Engineer: What is the target, and where is its site?

Analyst: It is a periplasmic heavy metal sensor from Alphaproteobacteria, possibly one domain of it, and the site lies along its helices. All structures and outcomes here come from computation, not measurement.

Engineer: The target sequence is: MTEDQRTRVQELHAAMQAEAIPLGERLITQETDLDRQFATKAVTPVSLQAATAEIGATQAALRLAHLRYHLSTLDVLTPEQGRRYGELRGYQASGGHGHGHKGHH

The starting binder, a nanobody, is: EVQLVESGGGLVQTGDSLRLSCAASGSIFDDFLYAWFRQAPGKQRELVARVFGVTPPKYADFAKVRFTISRDTAKQTVYLQMSSLRPEDTAVYYCAVLGDYDLYWGQGTQVTVSS

A model of the two together, with the target as the first chain:
Amino acid sequence: MTEDQRTRVQELHAAMQAEAIPLGERLITQETDLDRQFATKAVTPVSLQAATAEIGATQAALRLAHLRYHLSTLDVLTPEQGRRYGELRGYQASGGHGHGHKGHH
Amino acid sequence: EVQLVESGGGLVQTGDSLRLSCAASGSIFDDFLYAWFRQAPGKQRELVARVFGVTPPKYADFAKVRFTISRDTAKQTVYLQMSSLRPEDTAVYYCAVLGDYDLYWGQGTQVTVSS
Repeated sequence: MTEDQRTRVQELHAAMQAEAIPLGERLITQETDLDRQFATKAVTPVSLQAATAEIGATQAALRLAHLRYHLSTLDVLTPEQGRRYGELRGYQASGGHGHGHKGHH
Repeated sequence: EVQLVESGGGLVQTGDSLRLSCAASGSIFDDFLYAWFRQAPGKQRELVARVFGVTPPKYADFAKVRFTISRDTAKQTVYLQMSSLRPEDTAVYYCAVLGDYDLYWGQGTQVTVSS
């Protein structure tokens, strides 16, 4: 990468971090709270549905923050650099059929 | 997929120092959030320290003076240096990594501080 490209990507990364950090802390809190509900036998069908919905929403927001950063990074890079970047991050830009297993559990 | 293995726990005395290690493997990137949590018997799991990319680490109030989080990116390892240990620091310490949207936990390492 050129120095100009490196600076632009670093700015995009910092913006993503500012968005992602509070979401990550929120997700950690939500997960540990659900674990506590099970450990204390306080969980009910209603509380479980609410907790999993909140966790799911937080995960979706995190994924959006990261994917937005990757999309913006691709706009800064040349096509060749963008193809290489996708390979390093584990995206299927070059193959389209890969594992589809990145982060799926 | 990310796997985390903590080590370095044990039985120590008040005032001792201890360094915990968390070896990370799998699809790990430098821009992931890395954290240490702890859970004492009967208490909720609580944040000890976290670091995200090149930003300054964040510490819980009880850890600000006595604990230091650091990374060795070449070894994909996260450390927690603990000093001036107290009996109230007795807990299972967990490493956590937040990837793009997945949260990964290690199995934990026990730290016991005797008076």

Numbering runs sequentially along each chain, without an antibody scheme. Each trial mutates the parent, the best binder so far. Assuming a variant with Gly53Ser in CDR2 and Leu98Lys and Gly99Ser in CDR3 were built, would it beat the start?

Analyst: Probably not; it is predicted to fall short. Neither design docks convincingly, so contacts cannot explain the difference.

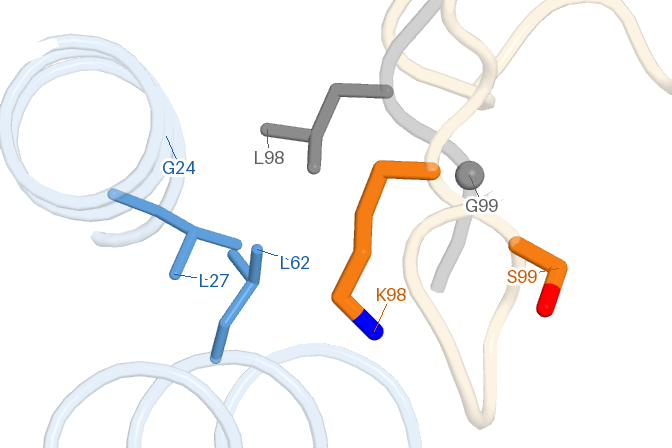
Leu98Lys and Gly99Ser with target Gly24, Leu27 and Leu62, showing old side chains in gray, new ones in orange and target residues in blue. Only one of the repeated predictions is pictured each time, with dashes for its possible hydrogen bonds; the discussion ignores those that don't recur across predictions.

Engineer: Say we engineer Leu98Val alone. Gain, loss, or no real change in binding?

Analyst: A predicted gain, making this the parent. A credible pose emerges, with Val98 against the target's Gly24 and Ile28. Glycine leaves a helix surface exposed, and compact valine may fit there better than the longer leucine.

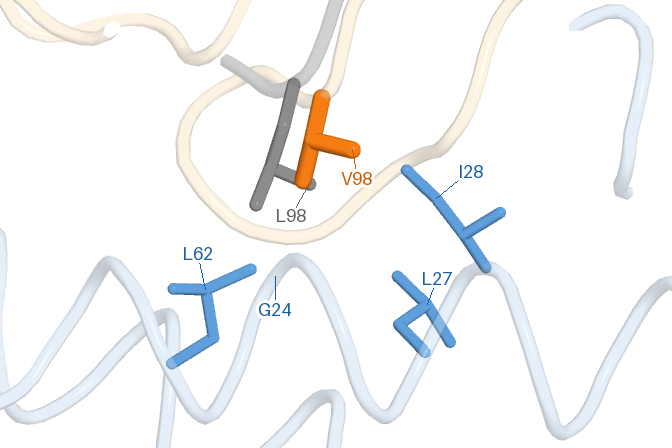
Leu98Val with target Gly24, Leu27, Ile28 and Leu62.

Engineer: Should I expect Thr55Leu in CDR2, with Asp100Gly and Tyr101Asn in CDR3, to boost binding?

Analyst: No, expect a steep decline, with no reliable pose. In the parent, Thr55 grazes target Gln17 and Ile21, Asp100 engages target Arg63, His66 and His97, and Tyr101 rests on target Gln59 and Arg63. The trial cannot separate their effects.

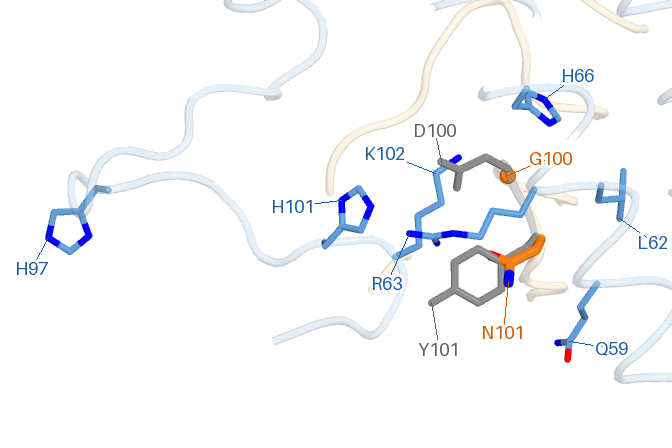
Tyr101Asn and Asp100Gly with target Gln59, Leu62, Arg63, His66 and His97.

Engineer: Would a variant with Leu33Gly in CDR1, Phe52Ile in CDR2 and Tyr101Thr beat the parent?

Analyst: Probably not; it is predicted to fall far short, without a settled pose. The parent's Leu33 covers target Gly24, and its Phe52 lies on target Gln17, Ala20 and Ile21. Shrinking both along with Tyr101 may remove too much packing.

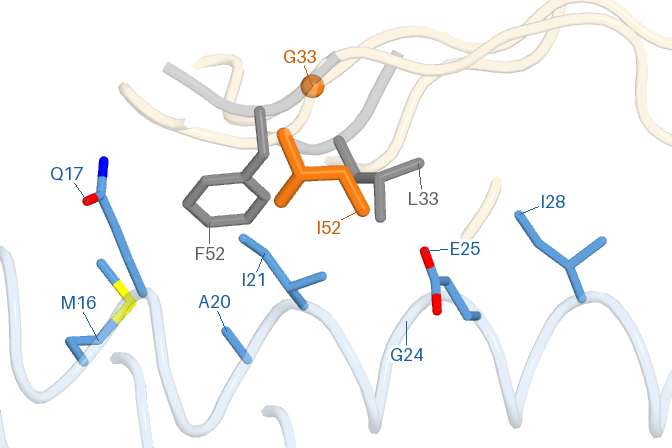
Phe52Ile and Leu33Gly, overlaid on the parent's pose, with target Gln17, Ala20, Ile21 and Gly24.

Engineer: Say we put Asp102Arg into CDR3. Gain, loss, or no real change?

Analyst: No real change is predicted, so the parent stays. Asp102 hydrogen-bonds to target Gln59, while arginine finds no lasting partner. That bond appears dispensable.

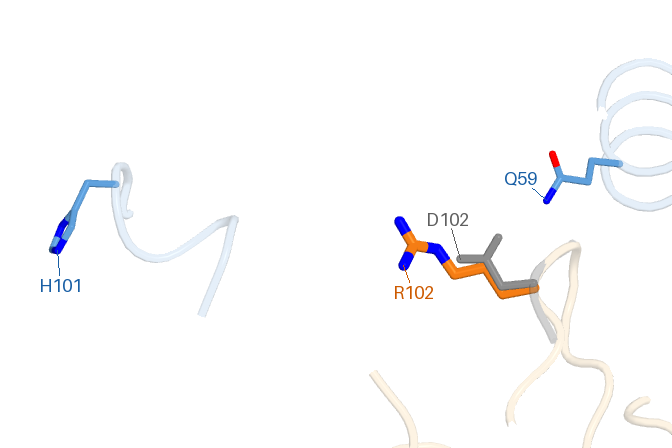
Asp102Arg with target Gln59 and His101.

Engineer: Should I expect Asp31Ile in CDR1 to boost binding?

Analyst: No, expect a large decline. Asp31 sits against target Met16 and His66 and forms a salt bridge with target Arg89. Isoleucine cannot pair with that charge, which may be why the pose becomes uncertain.

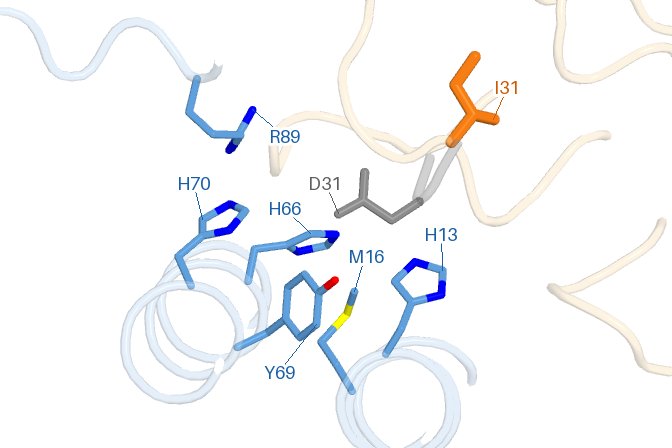
Asp31Ile with target Met16, His66 and Arg89.

Engineer: Assuming Phe52Trp were built, would it outdo the parent?

Analyst: Probably not; modelled binding is weaker and the docking unclear. Tryptophan's larger ring system may crowd the target's Gln17, Ala20 and Ile21, where phenylalanine fits.

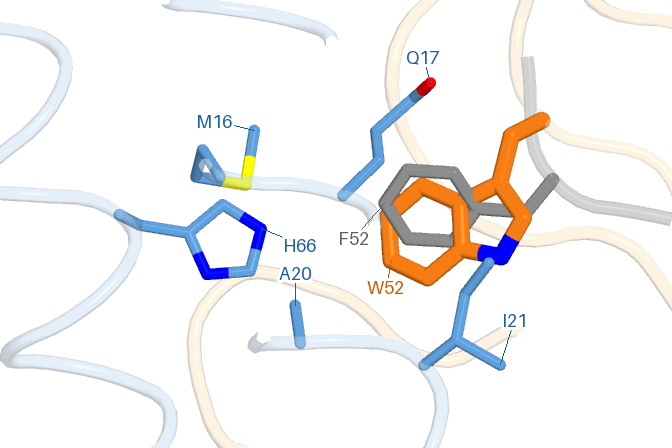
Phe52Trp with target Gln17, Ala20 and Ile21.

Engineer: Say we combine Phe29Glu in CDR1 with Thr55Leu. Gain, loss, or neither?

Analyst: A predicted loss. The parent's Phe29 leans on target Arg89, and Thr55 makes only glancing contact. Glutamate could suit arginine, but the variant has no dependable pose in which to check that.

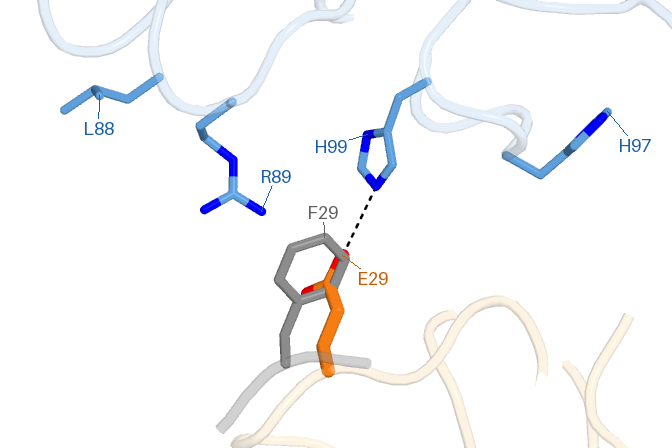
Phe29Glu with target Leu88, Arg89 and His97.

Engineer: Should I expect a boost from Tyr34Val in CDR1 with Val98Leu and Asp100Gly?

Analyst: No, expect a decline. Tyr34 has no stable target contact, but the other mutations replace Val98, on target Gly24 and Ile28, and Asp100. The pose is uncertain again, as in the earlier leucine design, though any of the mutations could contribute.

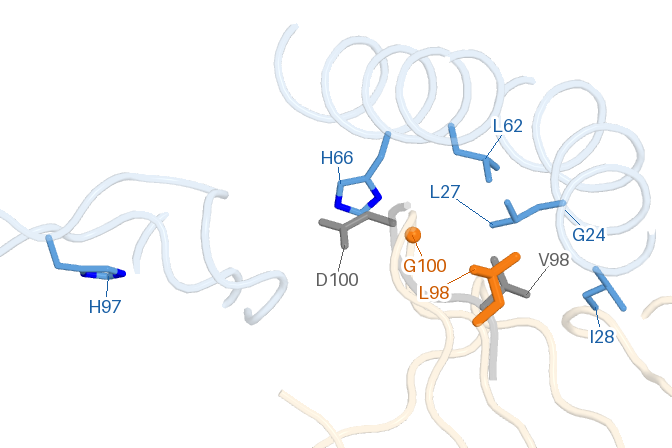
Val98Leu and Asp100Gly with target Gly24, Ile28, His66 and His97.

Engineer: Would Phe29His, with Thr55Asp and Lys58Leu in CDR2, beat the parent?

Analyst: Probably not; it is predicted to trail badly, with no clear docking. Leucine cannot keep Lys58's salt bridge to target Glu25. Altered packing on target Arg89, or a new charge near target Ile21, may also matter.

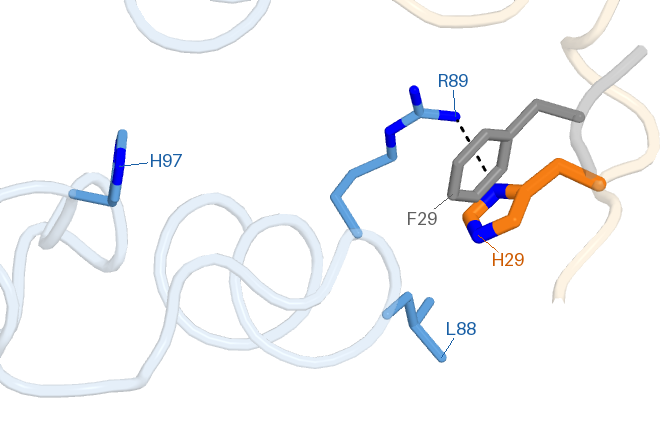
Phe29His with target Leu88, Arg89 and His97.

Engineer: Say we introduce Ser27Gln in CDR1 and Gly99Val. Gain, loss, or no real change?

Analyst: A large predicted loss, and the pose is no longer trustworthy. Ser27 has no consistent partner, while Gly99 skims target Leu62 and His66. Valine might crowd them or restrict the loop, but its effect is not isolated.

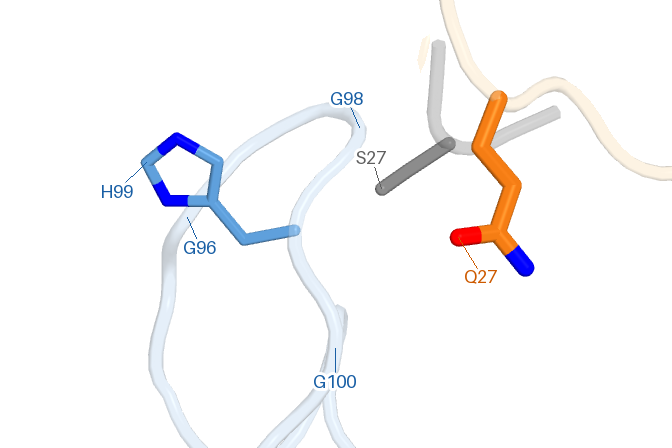
Ser27Gln with target Gly96, Gly98, His99 and Gly100.

Engineer: Should I expect Asp100Gly alone to boost binding?

Analyst: No, expect a decline. Asp100 has a backbone-to-backbone hydrogen bond with target Arg63, packs on target His66 and hydrogen-bonds to target His97. Glycine merely brushes target Leu62 and His66, so the lost contacts probably count in this pose.

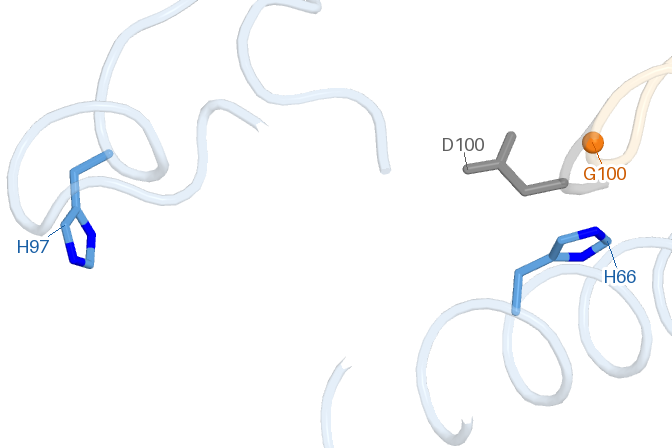
Asp100Gly with target His66 and His97.

Engineer: Assuming Phe52Ala, Asp100Gly and Tyr101Asn were built together, would they beat the parent?

Analyst: Most likely, yes; predicted binding improves, and this becomes the parent. The pose shifts. Ala52 keeps only target Ile21 from phenylalanine's patch, and Gly100 just reaches target Leu62. Where tyrosine lay on target Gln59 and Arg63, Asn101 packs on Gln59 and Leu62 and makes a backbone hydrogen bond with Gln59.

In CDR1, Phe32 gains target Ala20 and Ile21, and Asp30 hydrogen-bonds to target His66, while Asp31 loses its contacts, salt bridge included. The same CDR3 pair fares badly with Thr55Leu and Phe52 present, so alanine may make room for the shift, though no trial tests it alone.

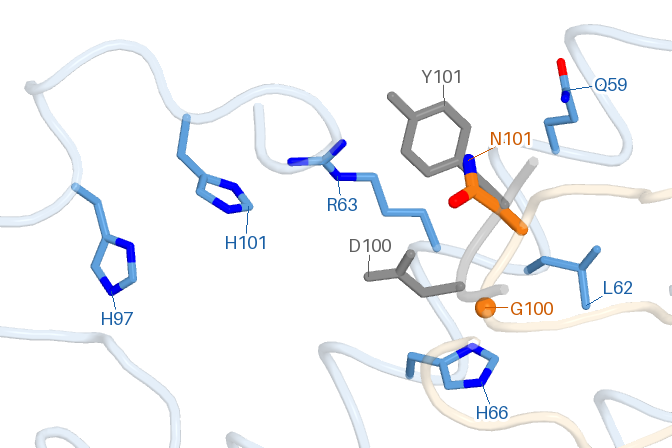
Tyr101Asn and Asp100Gly with target Gln59, Leu62, Arg63 and His66.

Engineer: Say we add Leu33Ser, Arg50Lys in CDR2, and Gly100Ser. Gain, loss, or neither?

Analyst: A heavy predicted loss, with no convincing pose. Leu33 covers target Gly24 and Glu25, Arg50 forms a salt bridge with Glu25, and Gly100 lies beside target Leu62. Serine offers less nonpolar surface than leucine, and lysine keeps arginine's charge but changes its geometry. The causes remain entangled.

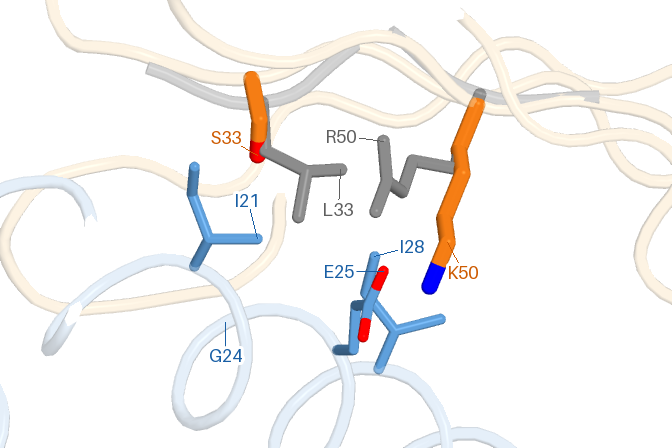
Leu33Ser and Arg50Lys, overlaid on the parent's pose, with target Gly24, Glu25 and Ile28.

Engineer: Should I expect Thr55Leu by itself to boost binding?

Analyst: No, expect no change, so the parent stays. Leucine packs against target Ile21, which threonine only grazes, but the extra contact brings no evident benefit.

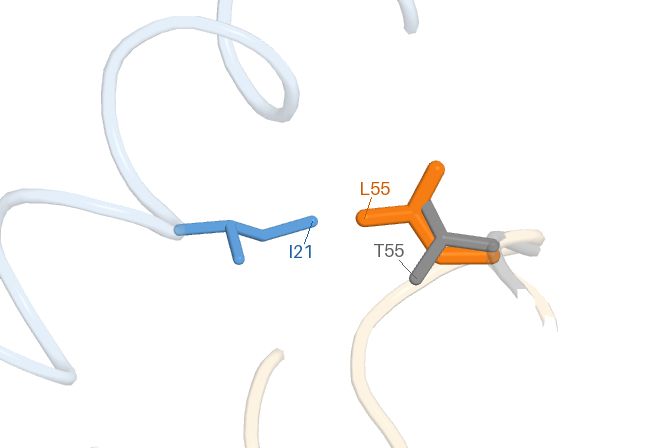
Thr55Leu with target Ile21.

Engineer: Would a Lys58Pro variant beat the parent?

Analyst: Probably not; it is predicted to fall short. Lys58 now only brushes target Glu25, and proline loses that contact, although Arg50 gains packing there. Removing a nearby positive charge or constraining the backbone could explain the drop.

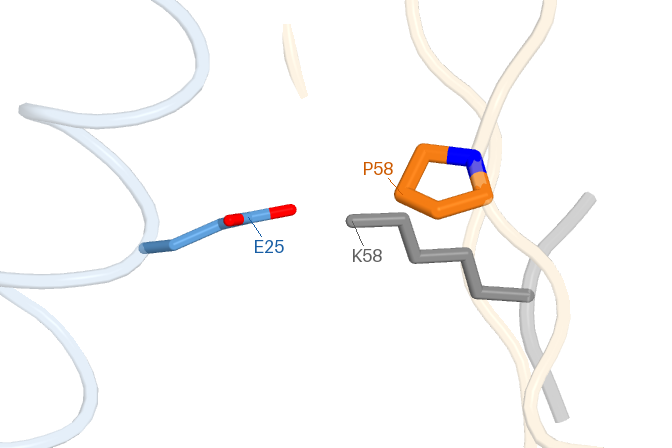
Lys58Pro with target Glu25.

Engineer: Say we engineer Phe32Arg and Asn101Leu. Gain, loss, or no real change?

Analyst: A large predicted loss, leaving the docking unresolved. Phe32 spans target Ala20, Ile21, Gly24 and Leu62, a nonpolar patch that seems ill suited to arginine. Replacing Asn101 may also disturb the fit against target Gln59.

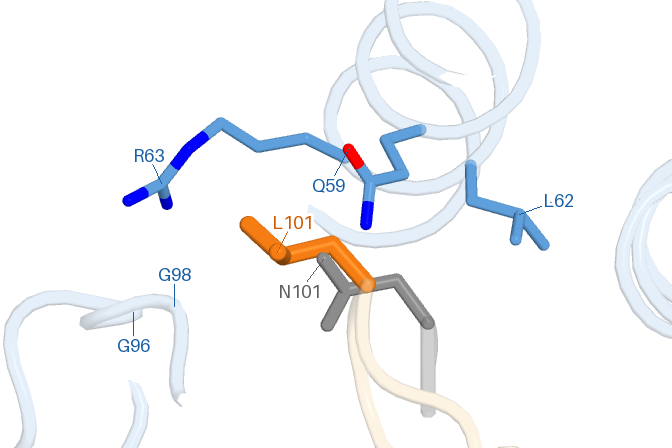
Asn101Leu with target Gln59, Leu62 and Arg63.

Engineer: Should I expect Leu33Phe with Gly53Ser to boost binding?

Analyst: No, expect a sharp decline. Phe33 reaches target Ile21, Glu25 and Ile28 but leaves Gly24, which the binder's Phe32 also loses. Ser53 hydrogen-bonds to target Gln17, which glycine only skims, and Val54 gains packing there. The added bulk may lift CDR1 away from Gly24, outweighing the new contacts.

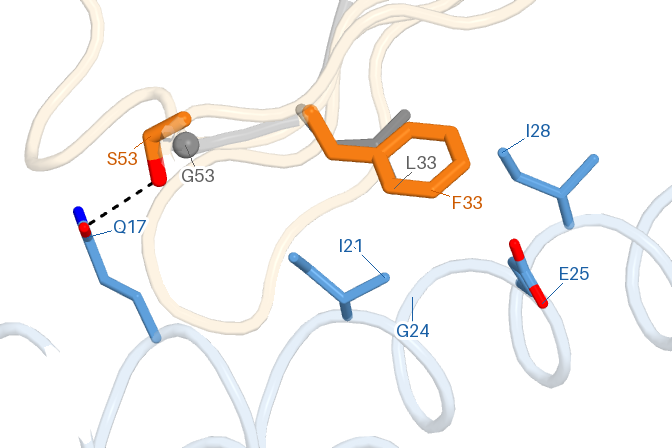
Leu33Phe and Gly53Ser with target Gln17, Ile21, Gly24, Glu25 and Ile28.

Engineer: Assuming Phe29Glu were combined with Val54Asn in CDR2, would that beat the parent?

Analyst: Most likely, yes; predicted binding improves, and both are kept. Glu29 replaces packing on target Arg89 with a salt bridge, while Asn54, like valine, hardly touches target Gln17. The charge pair is a plausible but unisolated cause. Phe29Glu's earlier loss involves a different companion mutation and a parent whose Asp31 already pairs with Arg89.

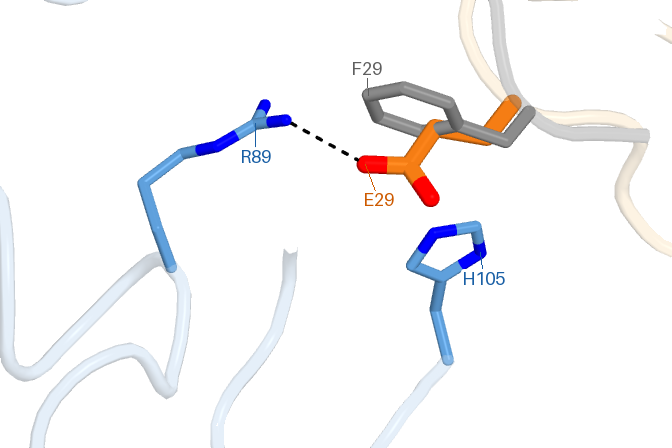
Phe29Glu with target Arg89 and His105.

Engineer: Which design is best overall?

Analyst: That one, carrying Phe29Glu, Phe52Ala, Val54Asn, Leu98Val, Asp100Gly and Tyr101Asn. It is predicted to bind far better than the start, with moderate confidence in the interface.

Its sequence is: EVQLVESGGGLVQTGDSLRLSCAASGSIEDDFLYAWFRQAPGKQRELVARVAGNTPPKYADFAKVRFTISRDTAKQTVYLQMSSLRPEDTAVYYCAVVGGNDLYWGQGTQVTVSS

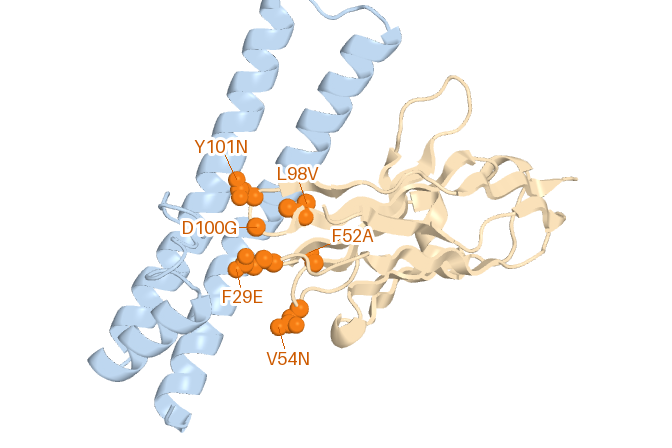
The final complex, with the target pale blue, the binder pale orange and side chains that differ from the start as orange spheres.

Engineer: What does this target want from a binder?

Analyst: The predictions favor close nonpolar packing around target Gly24. The binder's Phe32 provides a ring across target Ala20, Ile21, Gly24, Leu62 and His66, with medium-sized Leu33 and compact Val98 also covering Gly24. Target Ile28 meets Val98, Leu103 and the framework's Phe37 and Trp105.

Around that core, they favor a positive side chain, Arg50, facing target Glu25, and an acidic one, Glu29, facing target Arg89. Small Ala52, flexible Gly100 and polar Asn101 work as a set, with Asn101 against target Gln59 and Leu62.

They disfavor leucine at binder position 98 and proline at 58 and, on evidence from combined mutations, charge at 32, a much smaller or larger residue at 33, and replacing Gly99. Extra contacts alone do not ensure better predicted binding, and a mutation's value can depend on its companions and the pose.